The site on this target is organised around an exposed phenylalanine on its first helix, an aromatic side chain that a binder can cover from several directions at once. The target is a TPR repeat-containing protein from Methanohalophilus, and the sequence used may be a single domain of it. TPR repeats are pairs of helices that commonly serve as surfaces for protein-protein contact. The binder is a nanobody. Structures and outcomes alike were computed, not measured: they are in silico predictions of binding, taken from a model's own assessment of the interface, and whether any of these designs binds is unknown.

Target sequence: MEGMAAEKWFQLGFHAEYPEDKIRCYSRVLEVEKDSLIWDNEAIALVWTNKGIAHSDLTEYQEAIRCFDHALELDGNNPDIWYNRGIVYS

Starting nanobody: QVQLQESGGGLVEAGGSLRLSCLGSGLTSNFYFMGWFRQAPGKEREFVASIFSNFGLTNYADSVKGRFTISRDNAKNTVYLQMSSLKPEDTAVYYCAGETRSGRDVWGQGTQVTVSS

This is the structural model for those sequences.
């Protein structure tokens, strides 16, 4: 799977059934996307958001918050990210 | 409520073509990622093709590269899958799926494609 493009890792994460597999795939997106000039900040923020949701599904709430904070650094005016972060505290 | 609905499935001879459509409804501008997946009888659901709305990046399964083309019409909130050079092994239920900017996954009900030899 070496050399697999970020978009392939993304669709694998999207389709994965278990949160652990989602986290692994989205982590690979975040590592590999830096070799691509076409992923914009909104897309990268979505990947962080998805990883955060997967951590939250595993009740790993501190990890989830850290992921959402990364997403907010990239897309701080996105109310959807703030919403997801807020759900963790409820 | 965000929904996806597939259309365009049917019976086609090997070597033929079909165009599938996936119409988004509800909060339709929210889909950031959309794609097609398929499930043949007795097999696990597998990835076919995907497209990102903002920068148009596409991705294809190796088994369909060069034969299938995904495209998007943002004005109609519709994603298309143009299938060409169809083979019996392409027979499956095809699902449209998408992800909103909030990370919510949405799946359609599926449309049957049957390729006769």
């Amino acid at each position: 799977m070496e050399g697999m493009a970020a978009e392939k890792w993304f669709q694998l994460g999207f389709h994965a059934e278990y949160p652990e597999d989602k986290i692994r795939c989205y982590s690979r997106v975040l590592e590999v996307e830096k070799d691509s000039l076409i992923w914009d900040n909104e897309a990268i923020a979505l990947v962080w958001t998805n990883k955060g949701i997967a951590h939250s599904d595993l009740t790993e709430y501190q990890e989830a918050i850290r992921c959402f904070d990364h997403a907010l650094e990239l897309d701080g005016n996105n109310p959807d990210i703030w919403y997801n972060r807020g759900i963790v505290y409820s | 409520q965000v929904q996806l609905q597939e259309s365009g499935g049917g019976l086609v001879e090997a070597g033929g073509s079909l165009r599938l459509s996936c119409l988004g409804s509800g909060l339709t501008s929210n889909f950031y990622f959309m794609g097609w997946f398929r499930q043949a009888p007795g097999k696990e659901r597998e990835f076919v093709a995907s497209i990102f709305s903002n920068f148009g990046l596409t991705n294809y399964a190796d088994s369909v590269k060069g034969r299938f083309t995904i495209s998007r019409d943002n004005a109609k909130n519709t994603v298309y899958l143009q299938m060409s050079s169809l083979k019996p092994e392409d027979t499956a239920v095809y699902y449209c799926a998408g992800e909103t900017r909030s990370g919510r996954d949405v799946w359609g009900q599926g449309t049957q494609v049957t390729v006769s030899s």

Residues are numbered sequentially along each chain as shown, not by an antibody scheme. The phenylalanine in question is the target's Phe14. In the starting model it was contacted by the binder's Phe33 (CDR1), by Ala97, Glu99 and Asp105 (CDR3), and by the framework residues Phe37 and Trp107. Around it lay a mixed surface: the nonpolar Phe10, Leu46 and Trp39, the acidic Glu7, Asp40, Glu42 and Asp80, and the basic Lys8 and Lys22. The binder's CDR2 lay mainly over Glu7, Phe10, Ile38 and Trp39, while CDR3 reached toward Glu42, Asn50 and Asp80. Each step below was compared with the reference, meaning the best design up to that point.

The first step was the mutation Phe33Lys in CDR1. Phe33 packed against the target's Phe10, Gln11 and Phe14. Predicted affinity decreased greatly, and the reference was unchanged. The model did not place Lys33 with confidence, so no new contacts can be described. A likely reason is that a charged side chain is a poor replacement for an aromatic one beside two phenylalanines.

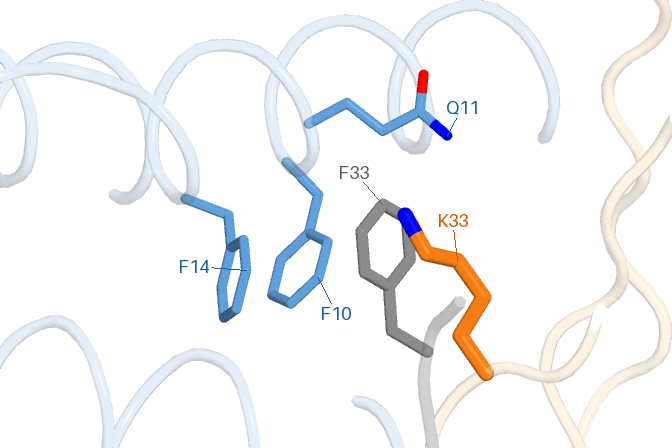
Phe33Lys, with the old side chain in gray, the new one in orange and the target's Phe10, Gln11 and Phe14 in blue. These views use one predicted model apiece and draw its polar contacts as dashes; the description keeps to bonds found in a majority of the models.

The next step combined two mutations, Phe33Trp in CDR1 and Leu57Lys in CDR2. Phe33 made the contacts just described, and Leu57 packed on the target's Glu7 and Ile38. The pair was predicted to be strongly deleterious, and the reference stayed in place. Neither new side chain was positioned reliably. Lysine gives up nonpolar contact with Ile38, which may have contributed, but the two effects cannot be separated here.

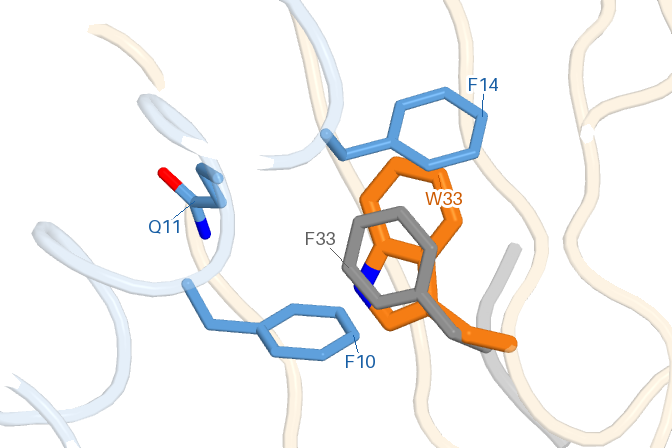
Phe33Trp beside the target's Phe10, Gln11 and Phe14.

Two neighbouring CDR3 positions were then changed together, Ser102Lys and Gly103Val. Ser102 packed on the target's Asp80 and made a hydrogen bond to Asn84 through its backbone; Gly103 made only slight contact with Leu46, Asn50 and Ile53. The modelled interface deteriorated, and the mutations were not kept. Lys102 still packed on Asp80, but the backbone hydrogen bond to Asn84 was gone, and Val103 had no lasting contact with the target. Elsewhere Phe52 gained contact with Glu7 and Glu99 with Leu46, while Tyr32 lost its packing on Glu42. The lost hydrogen bond may explain part of the decline, though neither mutation can be blamed alone.

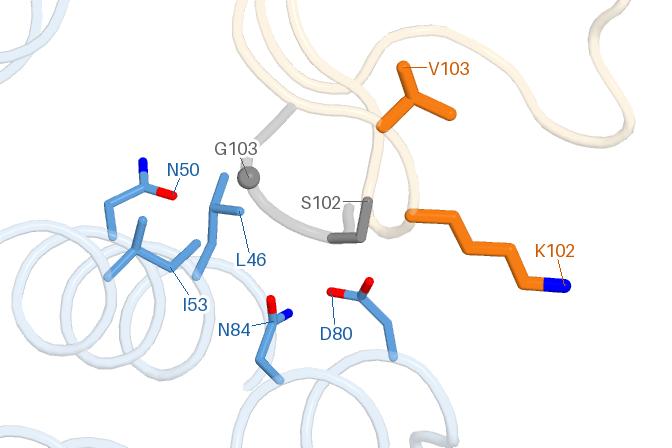
Ser102Lys and Gly103Val near the target's Leu46, Asn50, Ile53, Asp80 and Asn84.

In CDR2, Asn54Asp and Phe55Trp were introduced together. Asn54 lay at the edge of the interface, with slight contact to the target's Asp40 and Glu42, and Phe55 packed on Ala43. Predicted affinity fell sharply, leaving the reference as it was. The variant's side chains could not be located with confidence. One plausible factor is charge, since Asp54 would bring a negative group toward two acidic residues; the contribution of Trp55 remains unknown.

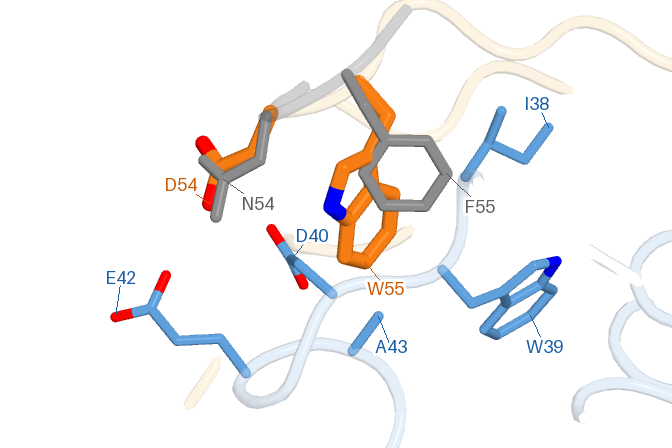
Asn54Asp and Phe55Trp, laid onto the earlier design's pose, near the target's Ile38, Trp39, Asp40, Glu42 and Ala43.

Tyr32Phe, in CDR1, removed a single hydroxyl group. Tyr32 formed hydrogen bonds to the target's Asp40 and to the backbone of Ala43, and packed on Glu42, Ala43 and Leu46. The mutation was predicted to be beneficial, and Phe32 was carried forward into a new reference. Phe32 packed on Phe10, Trp39, Ala43 and Leu46, a more nonpolar set of neighbours. Phe52 now also touched Glu7, and Arg101, already paired with Glu42, added a salt bridge to Asp40. Against this, the backbone hydrogen bond from Ser102 to Asn84 and the salt bridge from Asp105 to Lys22 were lost. The likely reason for the gain is that the added nonpolar contact outweighed the lost hydrogen bonds.

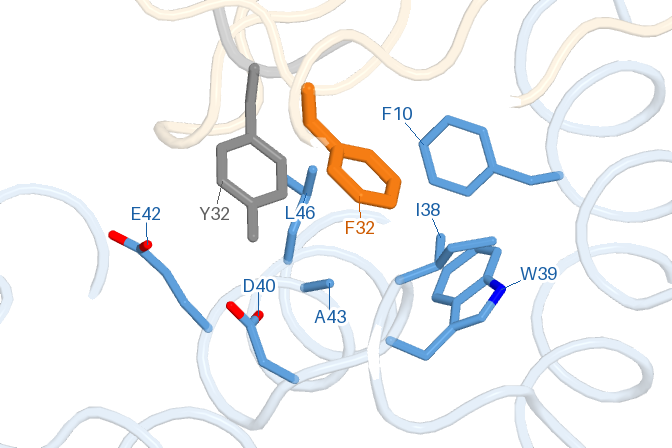
Tyr32Phe near the target's Phe10, Ile38, Trp39, Asp40, Glu42, Ala43 and Leu46.

Phe52Trp enlarged an aromatic residue in CDR2. Phe52 packed on the target's Glu7, Phe10 and Trp39. Predicted affinity decreased, and Phe52 was retained. Trp52 touched the same three residues, but the surroundings shifted: Arg45 exchanged its side-chain hydrogen bond and packing on His15 for a backbone hydrogen bond to the same residue, Trp107 no longer packed on His15, and Ser50 gained a hydrogen bond to Gln11. The larger ring was probably accommodated at the expense of the framework's contacts with His15.

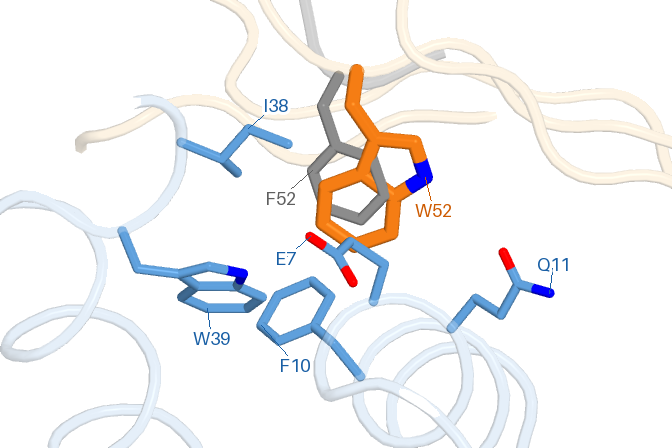
Phe52Trp near the target's Glu7, Phe10, Gln11, Ile38 and Trp39.

Phe33Trp was then tested by itself, in the reference that now carried Phe32. Phe33 still packed on the target's Phe10, Gln11 and Phe14. The modelled interface deteriorated severely, and the mutation was dropped. Trp33 touched all three of those residues, while Arg101 lost its salt bridge to Asp40. Tryptophan is nonpolar enough for this location, so its greater bulk is the likelier difficulty.

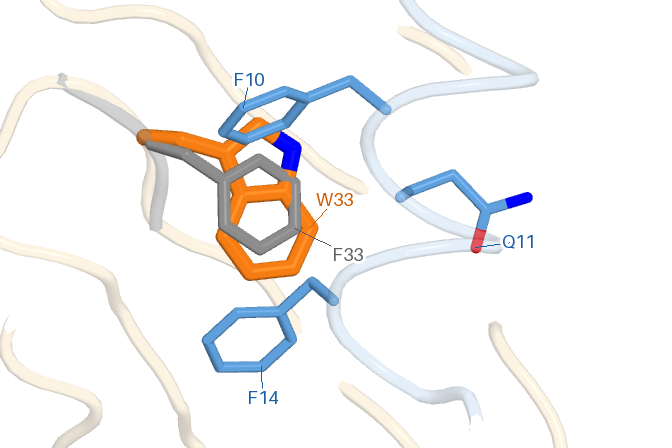
Phe33Trp, tested alone, beside the target's Phe10, Gln11 and Phe14.

The following step placed two tyrosines in CDR3, Arg101Tyr and Gly103Tyr. Arg101 formed salt bridges with the target's Asp40 and Glu42, and Gly103 made only slight contact with Leu46 and Asn50. The modelled interface improved, and both tyrosines entered the reference. Tyr101 gave up the salt bridges and packed on Glu42. Tyr103 packed on Leu46, Thr49, Asp80 and Ile81 and formed a hydrogen bond to Asn78. The broad new contact at position 103 probably accounts for much of the gain, although the two mutations were not tested apart.

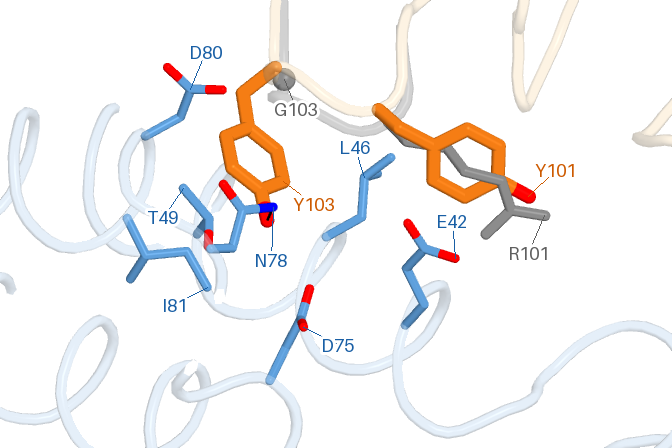
Arg101Tyr and Gly103Tyr near the target's Glu42, Leu46, Thr49, Asp75, Asn78, Asp80 and Ile81.

At position 33, Phe33Tyr added one hydroxyl group to the ring that packed on the target's Phe10, Gln11 and Phe14. The mutation was predicted to be deleterious, and phenylalanine was kept. Tyr33 packed on the same three residues, with no hydrogen bond to the target recorded. The contacts therefore do not account for the decline directly; a polar group placed among aromatic side chains without a partner is a reasonable suspicion.

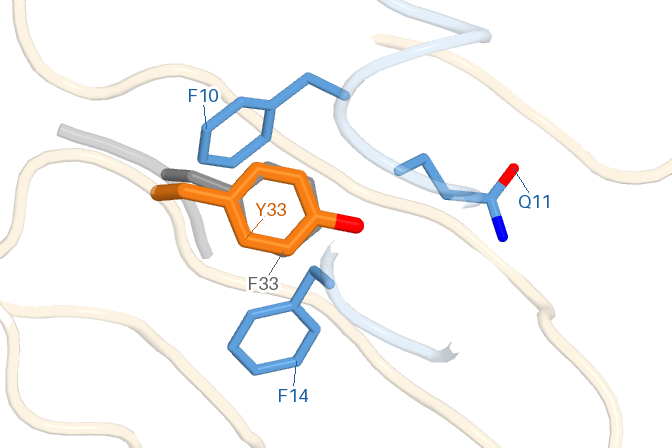
Phe33Tyr beside the target's Phe10, Gln11 and Phe14.

Phe33Ala removed the ring altogether, and with it the side chain that had covered the target's Phe10, Gln11 and Phe14. Predicted affinity decreased greatly, so the reference did not change. No dependable placement was obtained for Ala33. Alanine is nonpolar but small, and it most likely leaves too little surface to cover the two phenylalanines.

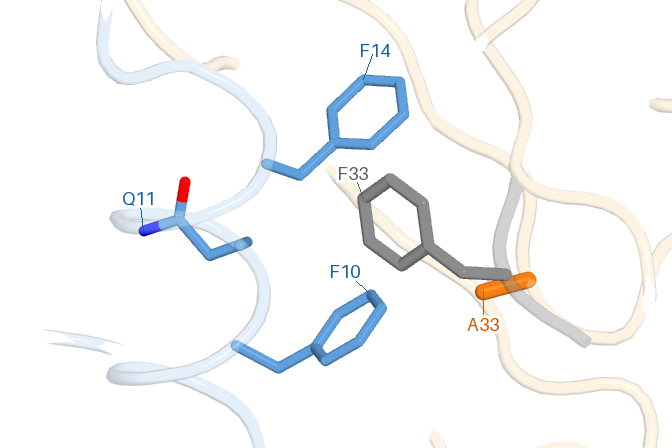
Phe33Ala, laid onto the earlier design's pose, beside the target's Phe10, Gln11 and Phe14.

Asp105Leu replaced an acidic residue near the end of CDR3. In the starting model Asp105 had paired with the target's Lys22, but in the current reference it only packed on Phe14. The change was predicted to be beneficial, and Leu105 was carried forward. Leu105 also packed on Phe14, now through a nonpolar side chain. With no salt bridge left to lose, leucine probably suits an aromatic neighbour better than a charged group does.

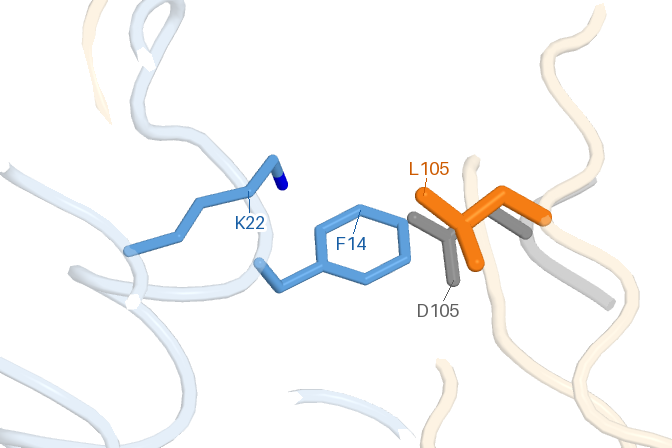
Asp105Leu near the target's Phe14 and Lys22.

Phe33Leu kept a nonpolar side chain of moderate size at position 33 but removed its aromaticity. Phe33 packed, as before, on the target's Phe10, Gln11 and Phe14. The result was a large predicted loss of affinity, and the reference was left alone. The position of Leu33 was too uncertain to interpret. The outcome suggests that nonpolar character alone is not enough here, and that the flat aromatic ring matters.

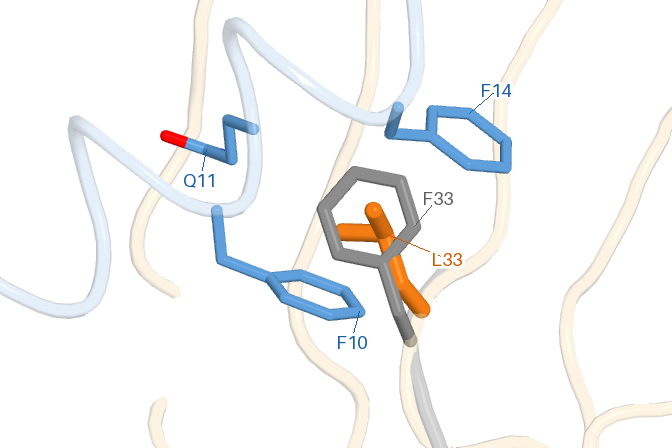
Phe33Leu beside the target's Phe10, Gln11 and Phe14.

Gly98Arg put a long, charged side chain at a CDR3 position that had none. Gly98 made only slight contact with the target's Phe14. The mutation was predicted to be strongly deleterious and was discarded. Arg98 could not be placed with any certainty. Its bulk and charge, introduced close to an aromatic residue already covered by others, are the probable cause.

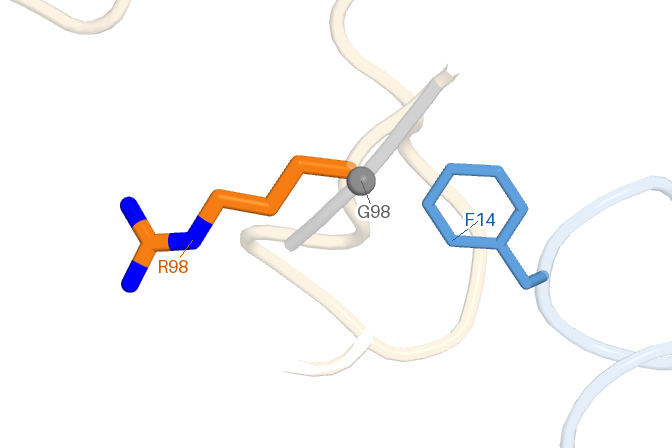
Gly98Arg, laid onto the earlier design's pose, near the target's Phe14.

Two CDR2 mutations followed together, Phe52Tyr and Asn59Ser. Phe52 packed on the target's Glu7, Phe10 and Trp39, and Asn59 made slight contact with Glu7 and Lys8. The modelled interface deteriorated greatly, and neither mutation was kept. Tyr52 formed a hydrogen bond to the backbone of Glu7 and packed on Glu7, Phe10 and Ile38, but no longer on Trp39; Ser59 had no lasting contact. The new hydrogen bond evidently did not compensate. Loss of contact with Trp39 may have mattered, though the shorter Ser59 could also have contributed.

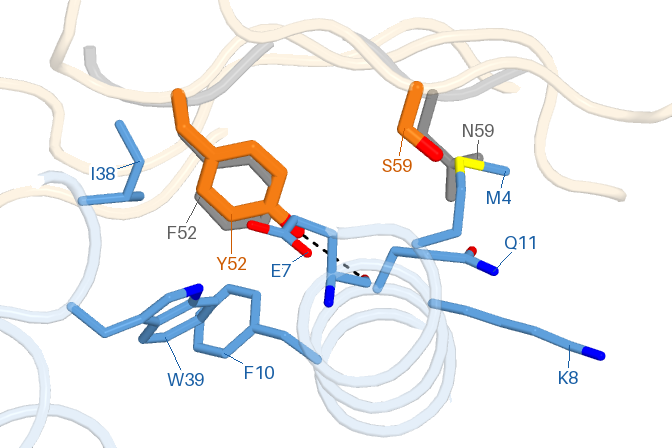
Phe52Tyr and Asn59Ser near the target's Met4, Glu7, Lys8, Phe10, Gln11, Ile38 and Trp39.

Leu57Ile exchanged one branched nonpolar side chain in CDR2 for another of the same size. Leu57 packed on the target's Glu7. The mutation was predicted to be neutral, and leucine stayed in the reference. Ile57 packed on Glu7 and also on Ile38, which Phe52 now touched as well. These small additions brought no predicted benefit, as might be expected when size and polarity barely change.

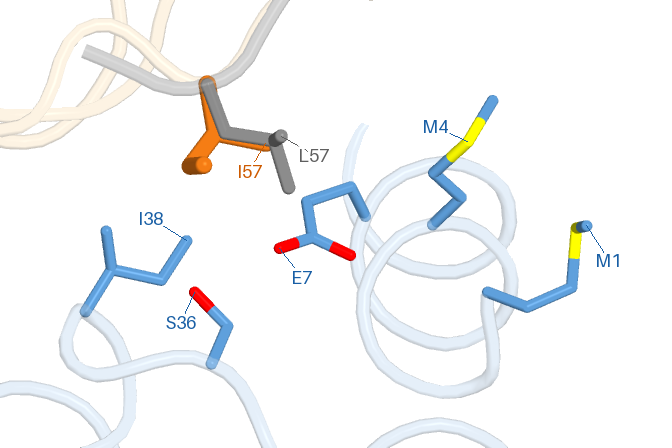
Leu57Ile near the target's Met1, Met4, Glu7, Ser36 and Ile38.

Tyr103Pro tested one of the tyrosines introduced earlier in CDR3. Tyr103 packed on the target's Leu46, Thr49, Asp80 and Ile81 and formed a hydrogen bond to Asn78. Predicted affinity dropped by a large margin, and tyrosine was retained. Pro103 had no trustworthy placement. Proline has neither the aromatic ring nor the hydroxyl group of tyrosine, so loss of those contacts is the simplest explanation.

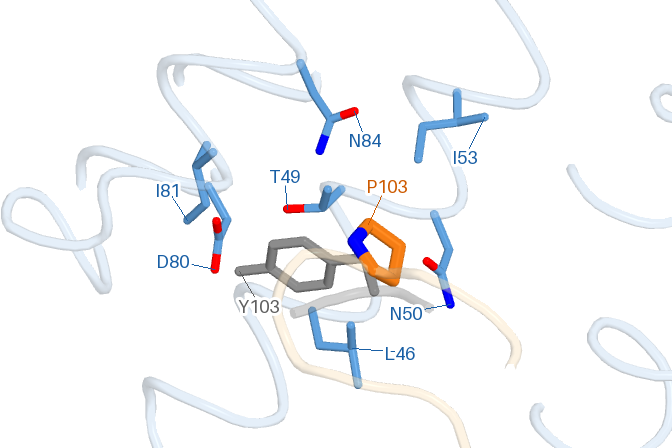
Tyr103Pro near the target's Leu46, Thr49, Asn50, Ile53, Asp80, Ile81 and Asn84.

Phe52Ile in CDR2 was paired with Gly98Thr in CDR3. Phe52 packed on the target's Glu7, Phe10 and Trp39, while Gly98 touched Phe14 only slightly. The combination was predicted to be strongly deleterious, and the reference stood. Neither Ile52 nor Thr98 was confidently positioned. Isoleucine lacks the ring that lay against Phe10 and Trp39, and threonine adds bulk at a glycine, but the step does not show which mattered more.

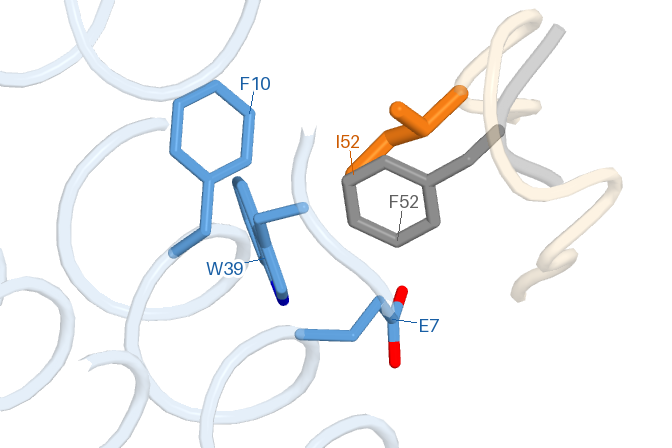
Phe52Ile near the target's Glu7, Phe10 and Trp39.

Asn59Leu in CDR2 was combined with Glu99Ile in CDR3. Asn59 made slight contact with the target's Glu7 and Lys8; Glu99 packed on Phe14 and Leu46 and formed a hydrogen bond to Asn50. Predicted affinity again decreased greatly, and both original residues were kept. The new side chains were not resolved well enough to assign contacts. Isoleucine cannot make the side-chain hydrogen bond to Asn50, a likely contributor, but the share due to Leu59 is unknown.

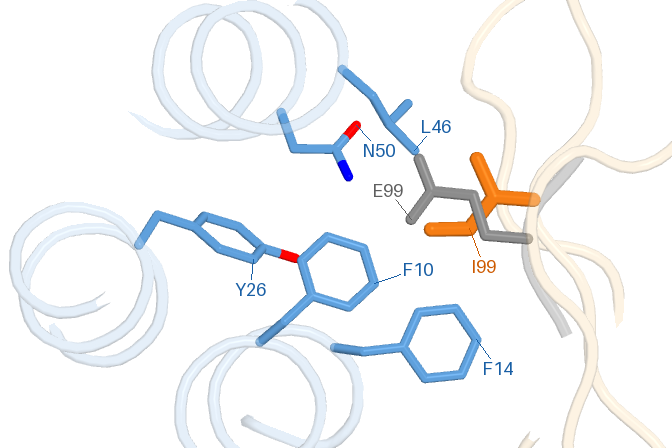
Glu99Ile near the target's Phe10, Phe14, Tyr26, Leu46 and Asn50.

The reference at this point was the best design overall. It carried Tyr32Phe, Arg101Tyr, Gly103Tyr and Asp105Leu, and its predicted affinity was far higher than that of the starting nanobody.

Final nanobody: QVQLQESGGGLVEAGGSLRLSCLGSGLTSNFFFMGWFRQAPGKEREFVASIFSNFGLTNYADSVKGRFTISRDNAKNTVYLQMSSLKPEDTAVYYCAGETYSYRLVWGQGTQVTVSS

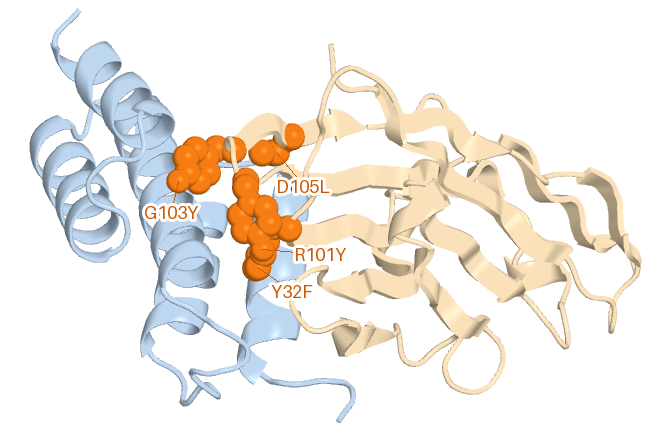
The whole final complex, with the target in pale blue, the binder in pale orange and the side chains that differ from the start shown as orange spheres.

Taken together, the predictions favor a binder that covers the target's Phe10 and Phe14 with closely fitted aromatic and nonpolar side chains. Position 33 carries the most clearly tested requirement: phenylalanine was preferred over lysine, tryptophan, tyrosine, alanine and leucine, which points to an aromatic ring of that size without a polar group. Position 32 also favors phenylalanine, which reaches Phe10, Trp39, Ala43 and Leu46. Phenylalanine was the best residue tried at position 52; tryptophan alone was worse there, while tyrosine and isoleucine failed only in company with other mutations. Position 57 accepts leucine or isoleucine equally.

In CDR3, the predictions favor a large aromatic side chain with a hydrogen-bonding group at position 103, where tyrosine spans Leu46, Thr49, Asp80 and Ile81 and reaches Asn78. Tyrosine at position 101 came with it, so its own value is unproven. Leucine at position 105 suits Phe14 better than aspartate. Glutamate at position 99 is worth keeping for its hydrogen bond to Asn50, although its replacement was never tested alone. What to avoid is arginine at position 98, where glycine appears to be needed, and, more tentatively, added negative charge at position 54, near Asp40 and Glu42. Contacts alone are an incomplete guide: tryptophan and tyrosine at position 33 touched the same target residues as phenylalanine, yet both were predicted to bind less well.